Engineer: The target is an arsenate reductase from Flammeovirgaceae, with this sequence: MHKIGDPSTIELYVRKDEYKDKQTIALAKSLGRNVHVHDIGTDAFTKTIWKDILKKLNLTPKELMNKANPYYQKNIRGKDFDSEGWLDVLMHHPFLIKAPIAVWKNKVKLLNSPQDLLKI

The starting design is a 91-residue minibinder: SSHELRAQIKALQAEIFGYDSILGKLQIEFDKLVDQLDDEYDKEAKDKGADKALMKKLKKDIAYVKGQKDKYLAKAQKALAELNAVEAALQ

Structure prediction before any mutation:
Amino acid sequence: MHKIGDPSTIELYVRKDEYKDKQTIALAKSLGRNVHVHDIGTDAFTKTIWKDILKKLNLTPKELMNKANPYYQKNIRGKDFDSEGWLDVLMHHPFLIKAPIAVWKNKVKLLNSPQDLLKI
Amino acid sequence: SSHELRAQIKALQAEIFGYDSILGKLQIEFDKLVDQLDDEYDKEAKDKGADKALMKKLKKDIAYVKGQKDKYLAKAQKALAELNAVEAALQ
């Protein structure tokens, strides 16, 4: 289970090199929140953290993948794995993880725009 | 001046947020269609022509909106860099 931190802190799972993710960080800070940033591209994560995020999003590992990505289309599409196998695929290809993801007070939301922060 | 730069940044940010909202909605629809096509591929179902046509249109719409966002993003990044330099010099 992903640990609930300080209730005043929002945790953002982002790609720091993506501008929309930078906008999300900036918006969270402008709302007066303490922001803890996790960079999906460089940080190490456990399966336990991602299992908790997926459970709270009510998504399978496959559903959290960017399936439009050419790597997925060429190398992953059509393969048959069980649930743990799909989680392994996700963890070995973190560039496929959809982002940004916000965690606030044990709630998790996949952000399709920075304004989605206002709905968490 | 710094107040004019702040006003320009706020105006550009409002334009960016507008395009962000449109892009977010289009991305949701695009992802749903990609998921549907992926599921049909797994089940050996044949793709429907109408679904492929809609996916192509959504890709085009996303690309257009993203292009407009990138235009205003470049302006905002430049203005933000200028503002940061002015504020640092005033310290």
């Amino acid at each position: 289970m992903h640990k609930i931190g300080d209730p005043s802190t929002i945790e953002l799972y982002v790609r720091k090199d993506e501008y929309k993710d930078k906008q999300t960080i900036a918006l969270a800070k402008s709302l007066g929140r303490n922001v803890h940033v996790h960079d999906i591209g460089t940080d190490a994560f456990t399966k336990t953290i991602w299992k908790d995020i997926l459970k709270k999003l009510n998504l399978t590992p496959k559903e959290l993948m960017n399936k439009a990505n050419p790597y997925y289309q060429k190398n992953i599409r059509g393969k048959d794995f069980d649930s743990e196998g799909w989680l392994d695929v996700l963890m070995h290809h973190p560039f496929l993880i959809k982002a940004p993801i916000a965690v606030w007070k044990n709630k998790v939301k996949l952000l399709n725009s920075p304004q989605d922060l206002l709905k968490i | 001046s710094s107040h004019e730069l702040r006003a320009q940044i706020k105006a550009l940010q409002a334009e960016i947020f507008g395009y962000d909202s449109i892009l977010g909605k289009l991305q949701i629809e695009f992802d749903k269609l990609v998921d549907q096509l992926d599921d049909e591929y797994d089940k050996e179902a044949k793709d429907k022509g109408a679904d492929k046509a809609l996916m192509k249109k959504l890709k085009k719409d996303i690309a257009y909106v993203k292009g407009q966002k990138d235009k205003y993003l470049a302006k905002a990044q430049k203005a933000l860099a200028e503002l940061n330099a002015v504020e640092a010099a005033l310290q």

Where does it sit?

Analyst: On a lysine-rich stretch of target helices and loops, including Y19, Q23, K62, K67, Y72, R77, K98 and N112 to Q115. Every structure and outcome here comes from computational prediction, not measurement.

Engineer: The first step is A63Y, in binder helix 2, where the alanine has no steady target contact. What happens?

Analyst: It ranks about the same. Tyrosine finds no lasting partner either, so the start remains the running best.

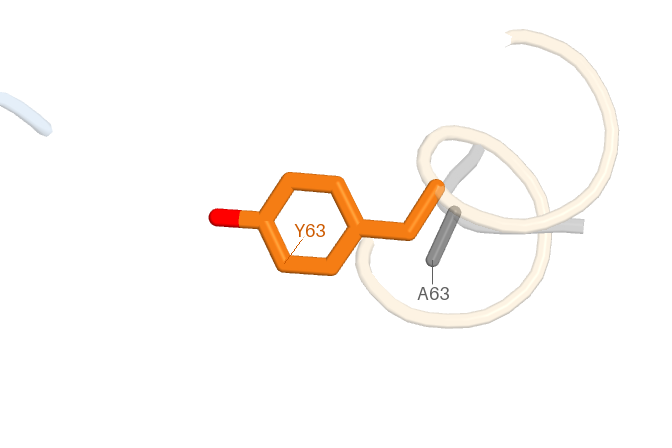
A63Y, with the old side chain gray and the new one orange; target residues, blue in these close-ups, are too distant to appear. These views use one predicted model apiece and draw its polar contacts as dashes; only those that persist from model to model count as bonds in the text.

Engineer: And D38I, in helix 1? The aspartate forms a salt bridge with target K62, lies against K67 and Y72, and hydrogen-bonds to Y72.

Analyst: That is a far poorer predicted binder, with no reliable placement on the target. Isoleucine can make neither polar link, which may be why.

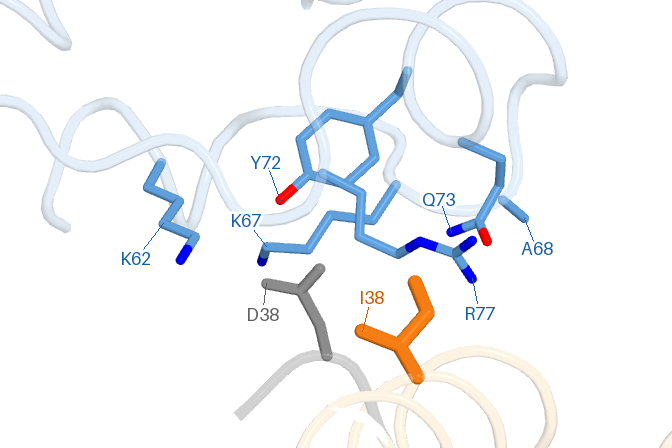
D38I overlaid on the earlier pose, near target K62, K67 and Y72.

Engineer: What about I28L, Y41Q and L73F? The old residues touch target N112, the R77–G78 pair and Y19, respectively.

Analyst: Together they score far below the start, and the pose becomes uncertain. Separate packing sites change at once, so no single swap can be blamed.

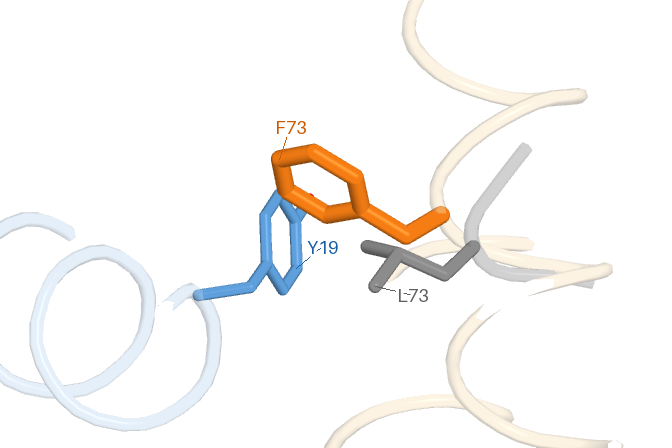
L73F overlaid on the earlier pose, beside target Y19.

Engineer: Next come F17I, G24D and D42V. Binder F17 rests against target Q115 with a backbone hydrogen bond, G24 grazes target N112, and D42 pairs with target K62.

Analyst: The variant ranks far worse and has no dependable pose. Losing a salt bridge could matter, as could adding a charged side chain where glycine leaves room.

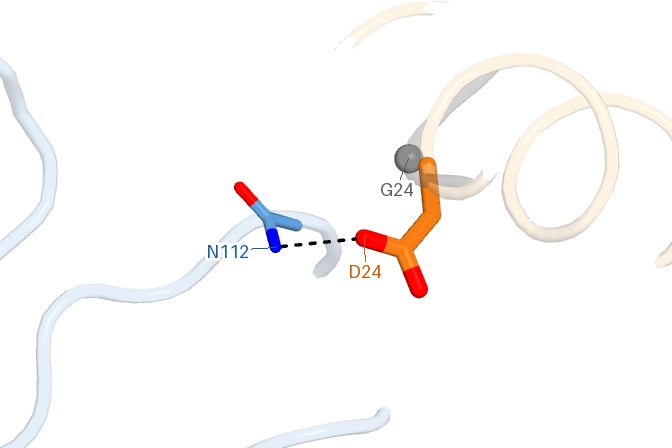
G24D beside target N112.

Engineer: How does D38W fare, replacing the aspartate that meets target K62, K67 and Y72?

Analyst: It is a far better predicted binder and becomes the running best. Tryptophan hydrogen-bonds to the backbone of target K67 and spreads across K67, Y72, Q73 and R77. A broad ring with a hydrogen-bond donor, which isoleucine lacks, probably repays the lost salt bridge. Elsewhere, binder D20 gains packing against target Y19, while binder Y41 leaves target G78.

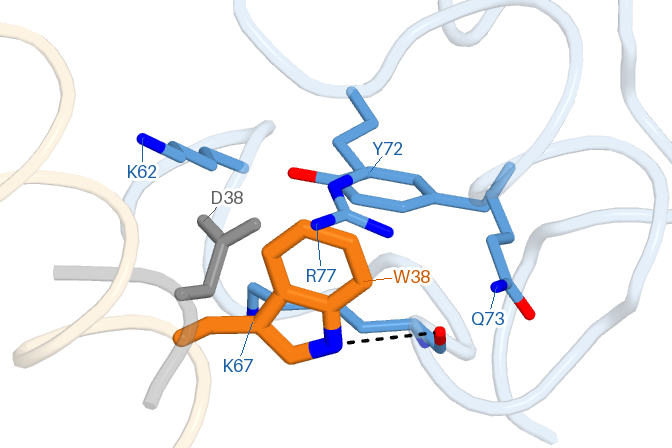
D38W among target K62, K67, Y72, Q73 and R77.

Engineer: From there, what of D20N, Q27T and L80I? Binder D20 hydrogen-bonds to target Y19 and Q23 and touches P114. Binder Q27 brushes target K20 and N112, and binder L80 leans on target Y19.

Analyst: They rank far worse. The new N20 loses the bond to target Q23, while the other contacts persist. That small difference doesn't clearly explain so large a drop.

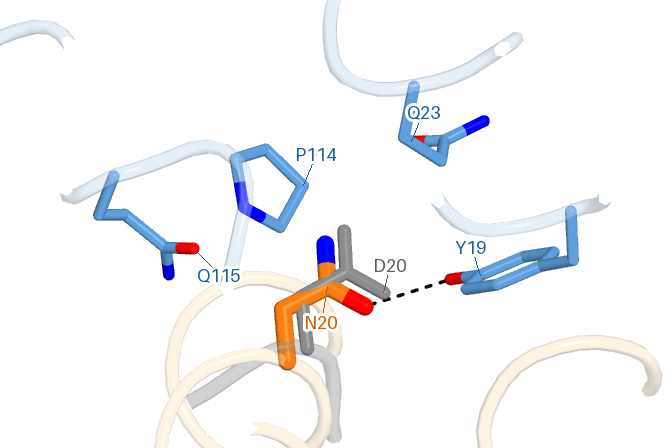
D20N with target Y19, Q23, P114 and Q115.

Engineer: E40Q removes a charge from helix 1, at a position without steady target contact. Any effect?

Analyst: It scores about level with the running best, which stays. Glutamine doesn't engage the target either.

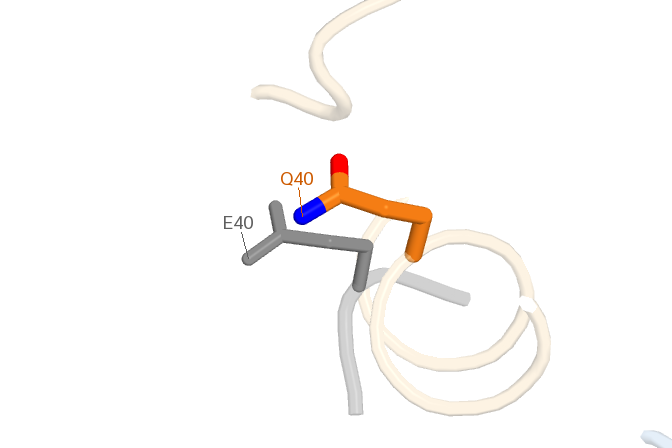
E40Q, with no target residue close enough to draw.

Engineer: Take D31A, V34I and K46I. Binder D31 forms a salt bridge with target K98, V34 sits against target K67 and A68, and binder K46 just reaches target D80.

Analyst: This set scores far below the running best and cannot be placed confidently. Alanine cannot keep the salt bridge and isoleucine may crowd the valine's spot, but neither effect is isolated.

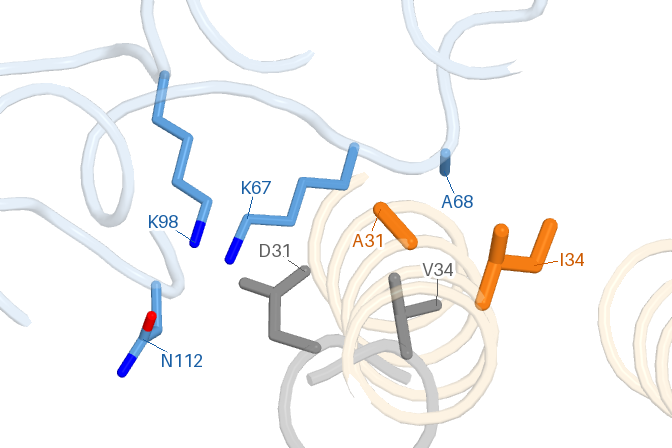
V34I and D31A with target K67, A68, K98 and N112.

Engineer: And F17L, D20Y and Q77E? Binder F17 meets target Q115, D20 meets target Y19, Q23 and P114, and binder Q77 lies against target Y19.

Analyst: The result is a much poorer predicted binder with an unsettled pose. Tyrosine may be too bulky for position 20, though either companion swap could contribute.

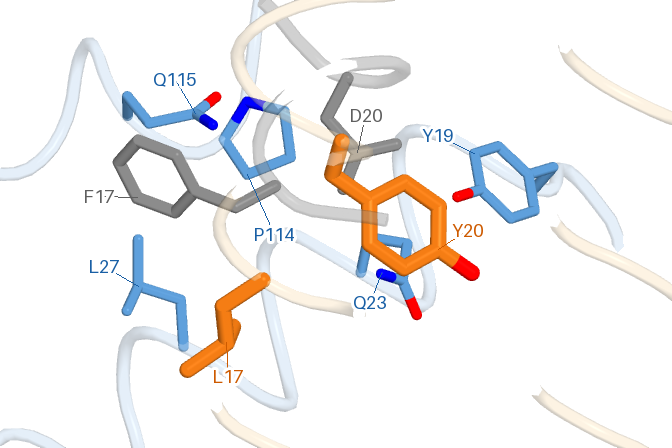
D20Y and F17L overlaid on the earlier pose, near target Y19, Q23, P114 and Q115.

Engineer: What does E29Q do? This helix 1 glutamate has no regular partner on the target.

Analyst: The ranking hardly moves, and the swap isn't kept. Glutamine has no partner either, so the charge here seems unimportant.

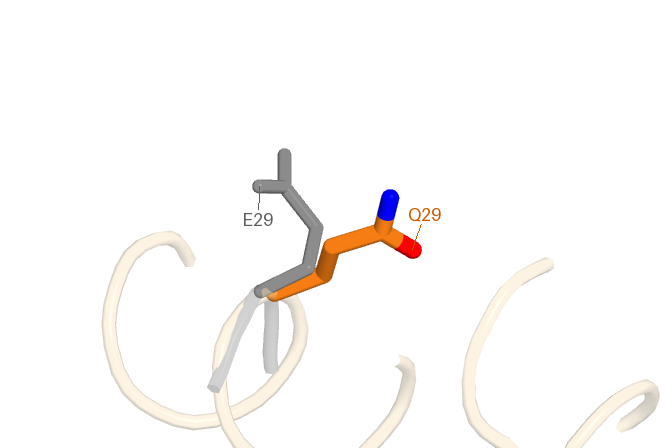
E29Q, with no target residue near enough to show.

Engineer: Now F17S, I28N and D35W. The first two positions touch target Q115 and N112, and binder D35 forms a salt bridge with target K67.

Analyst: They rank far worse, with no trustworthy pose. Giving up hydrophobic packing and a charge pair together is a plausible cause.

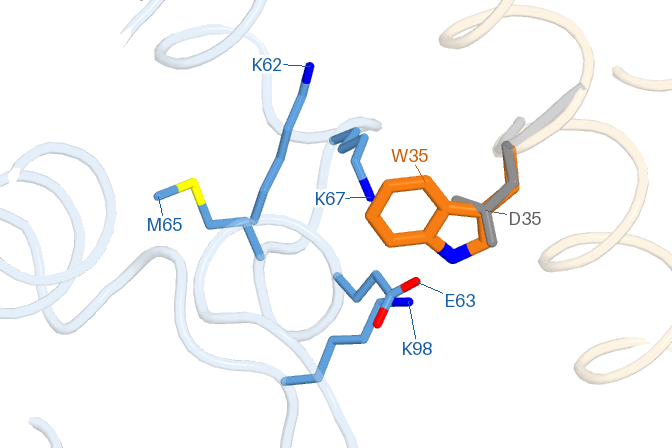
D35W overlaid on the earlier pose, near target K62, K67 and K98.

Engineer: How about I16N, F30I and A76M? Binder I16 skims target Y19 and Q23, while binder F30 and A76 rest on target A68 and Y19, respectively.

Analyst: That design scores far below the running best, and its placement is unclear. Methionine might crowd target Y19, or losing the aromatic ring might loosen the fit.

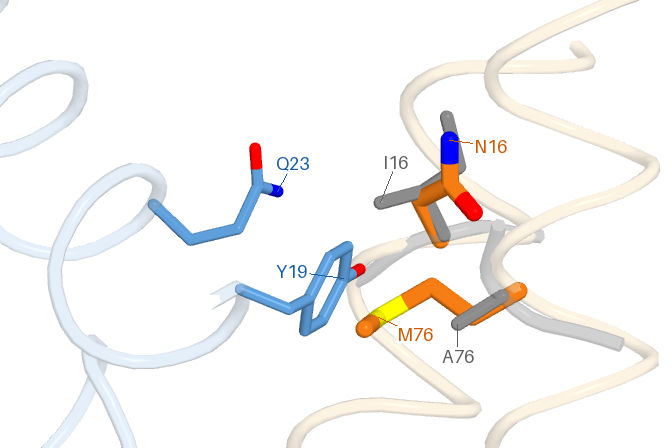
A76M and I16N overlaid on the earlier pose, beside target Y19 and Q23.

Engineer: Then G24A, D35E and Y41E. Binder G24 lightly touches target N112 and S113, binder D35 pairs with target K67, and binder Y41 lies along target R77.

Analyst: It is a far poorer predicted binder, lacking a convincing pose. Position 35 keeps its charge, so the trouble may be its longer reach, crowding at 24 or the missing ring at 41.

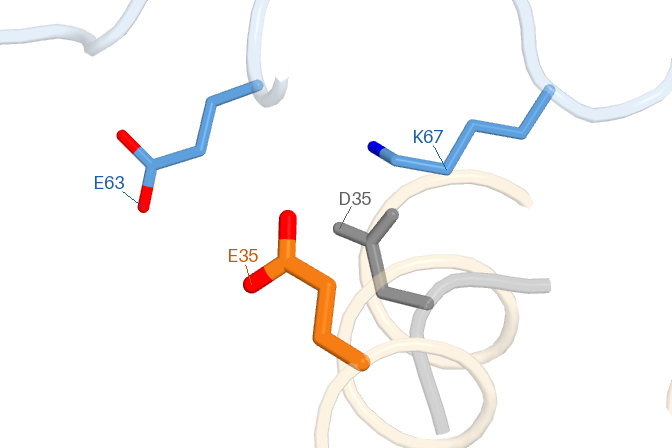
D35E overlaid on the earlier pose, near target E63 and K67.

Engineer: What happens with W38Y, K46A and A76L? Binder W38 covers target K67, Y72, Q73 and R77, while binder K46 grazes target D80 and binder A76 touches target Y19.

Analyst: The variant ranks far worse and adopts a different pose. Binder Y38 now lies against target R77 and G78 without tryptophan's hydrogen bond, binder A46 has no steady contact, and L76 still meets target Y19. Either the smaller ring or the larger leucine could drive the shift.

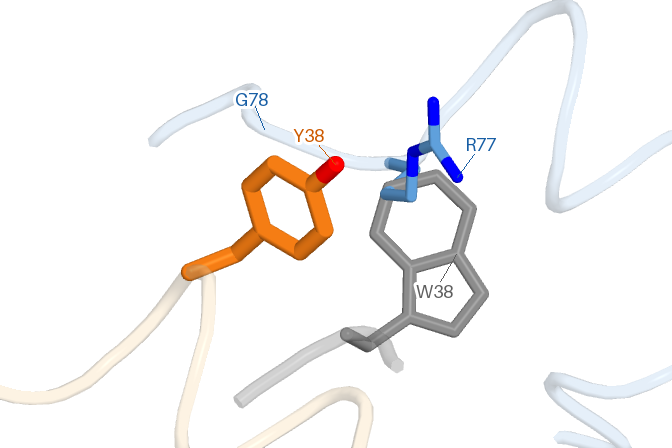
W38Y near target R77 and G78, with the old binder overlaid on the new pose.

Engineer: And D20G, L23E and Y41F? Binder D20 contacts target Y19, Q23 and P114, binder L23 brushes target Y19 and N112, and binder Y41 rests on target R77.

Analyst: They score far below the running best, leaving the pose in doubt. Glycine removes side-chain hydrogen bonds and may loosen the helix, though its share of the loss is unknown.

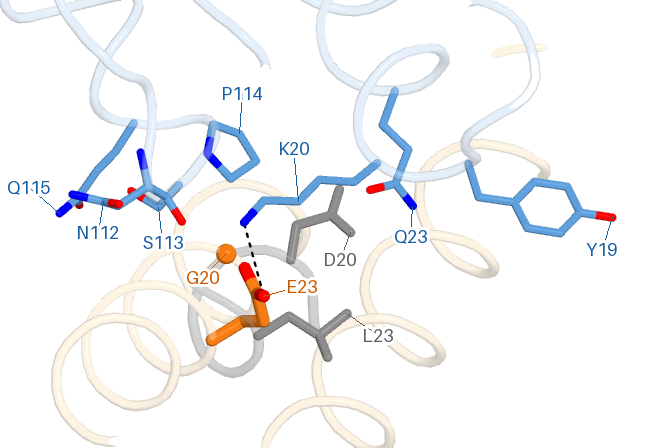
D20G and L23E near target Y19, Q23, N112 and P114.

Engineer: Consider D20N, L33K and W38D. Binder D20 hydrogen-bonds to target Y19 and Q23, binder L33 has no steady contact, and W38 spans target K67, Y72, Q73 and R77.

Analyst: This ranks better and becomes the running best. Binder D38 regains its original contacts, including the salt bridge to target K62. Binder N20 keeps target Y19 and P114 but loses Q23, and binder K33 has no steady partner. Binder A45 and K46 gain packing against target G78 and D80.

Only D20N and L33K now separate this design from the start, so one or both must account for its advantage over that design. The contacts don't reveal which.

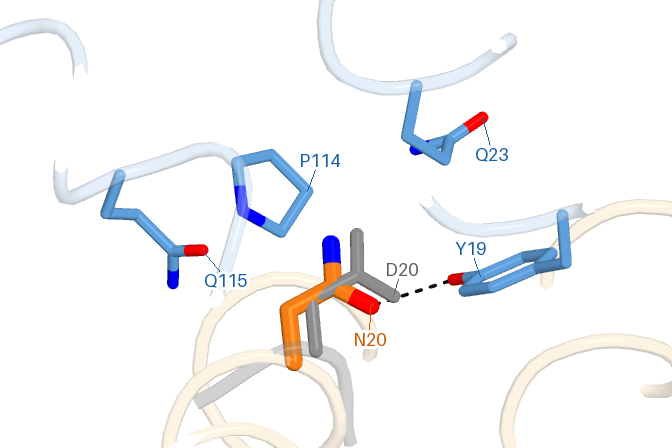
D20N amid target Y19, Q23, P114 and Q115.

Engineer: On that design, what about F17Y, S21F and L80I? Binder F17 touches target Q115, S21 only grazes it, and L80 meets target Y19.

Analyst: They rank about the same and aren't carried forward. The new residues keep equivalent contacts. Tolerance of L80I here, with N20 present, casts suspicion on Q27T in the earlier step combining those swaps, although the backgrounds differ.

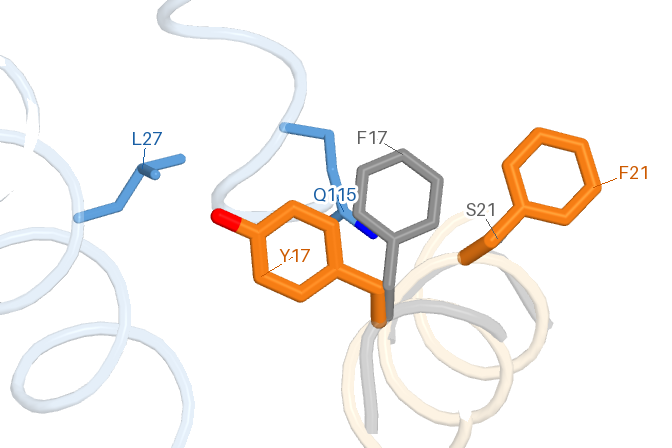
F17Y and S21F with target L27 and Q115.

Engineer: And S21T alone, where serine makes glancing contact with target Q115?

Analyst: It is neither a better nor a poorer predicted binder, so serine stays. Threonine adds a hydrogen bond to target Q115, perhaps worth little more than the bonds to water it replaces.

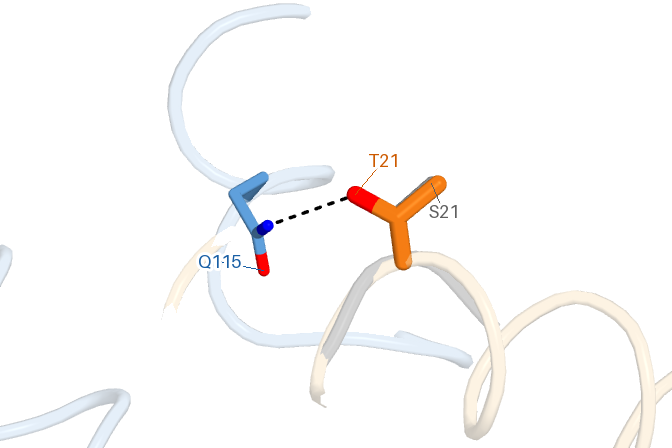
S21T beside target Q115.

Engineer: What of L80E, in helix 2, where leucine lies against target Y19?

Analyst: It scores about level, leaving the running best unchanged. Binder E80 and N20 both gain hydrogen bonds to target Q23, which may just offset the lost packing.

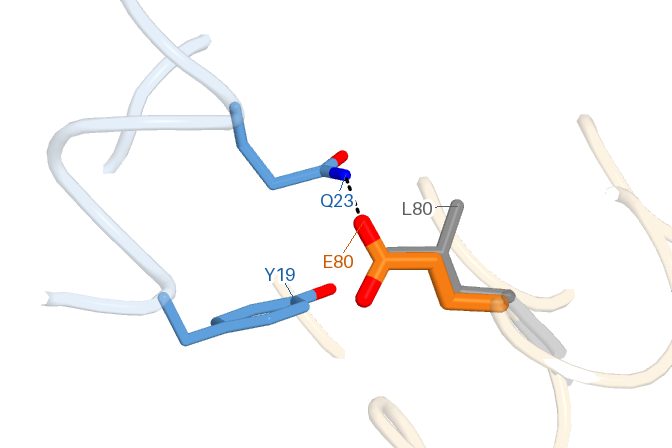
L80E with target Y19 and Q23.

Engineer: Which design is best overall?

Analyst: The one carrying D20N and L33K, with aspartate back at 38. It ranks far better than the start, and its predicted interface is confident: SSHELRAQIKALQAEIFGYNSILGKLQIEFDKKVDQLDDEYDKEAKDKGADKALMKKLKKDIAYVKGQKDKYLAKAQKALAELNAVEAALQ

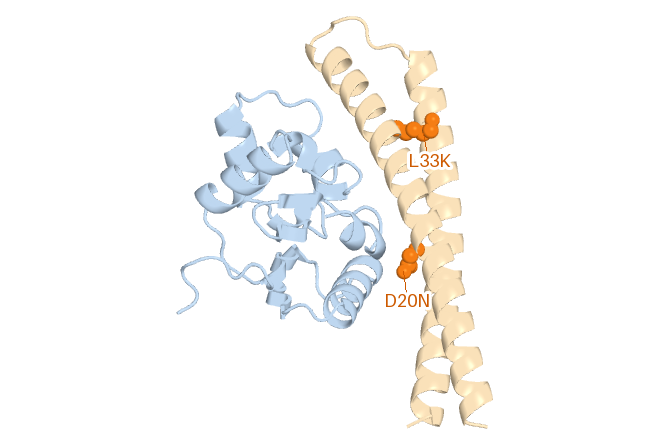
The final complex, with the target pale blue, the binder pale orange and side chains that differ from the start as orange spheres.

Engineer: So what does this target want from a binder?

Analyst: The predictions favor a helix that presents acids to the target's lysines: binder D31 to K98, D35 to K67, and D38 and D42 to K62. Position 38 has the clearest evidence, suiting aspartate or tryptophan, which both pack and hydrogen-bond there, but not isoleucine.

Around those acids, they favor hydrophobic binder residues at 28, 30 and 34, an aromatic at 17 against target Q115, tyrosine at 41 against target R77, and lysine at 46 pairing with target D80. Target Y19 takes a hydrogen bond from a small polar residue at binder position 20 and packing from binder L73, A76, Q77 and L80. Most of these preferences rest on contacts and combined swaps, so they are less certain.

Binder positions 21, 29, 40, 63 and 80 appear tolerant, and an extra hydrogen bond need not improve predicted binding. The predictions argue against stripping the acids without replacing their contacts, disturbing several packing sites at once and, more tentatively, enlarging binder G24 or A76.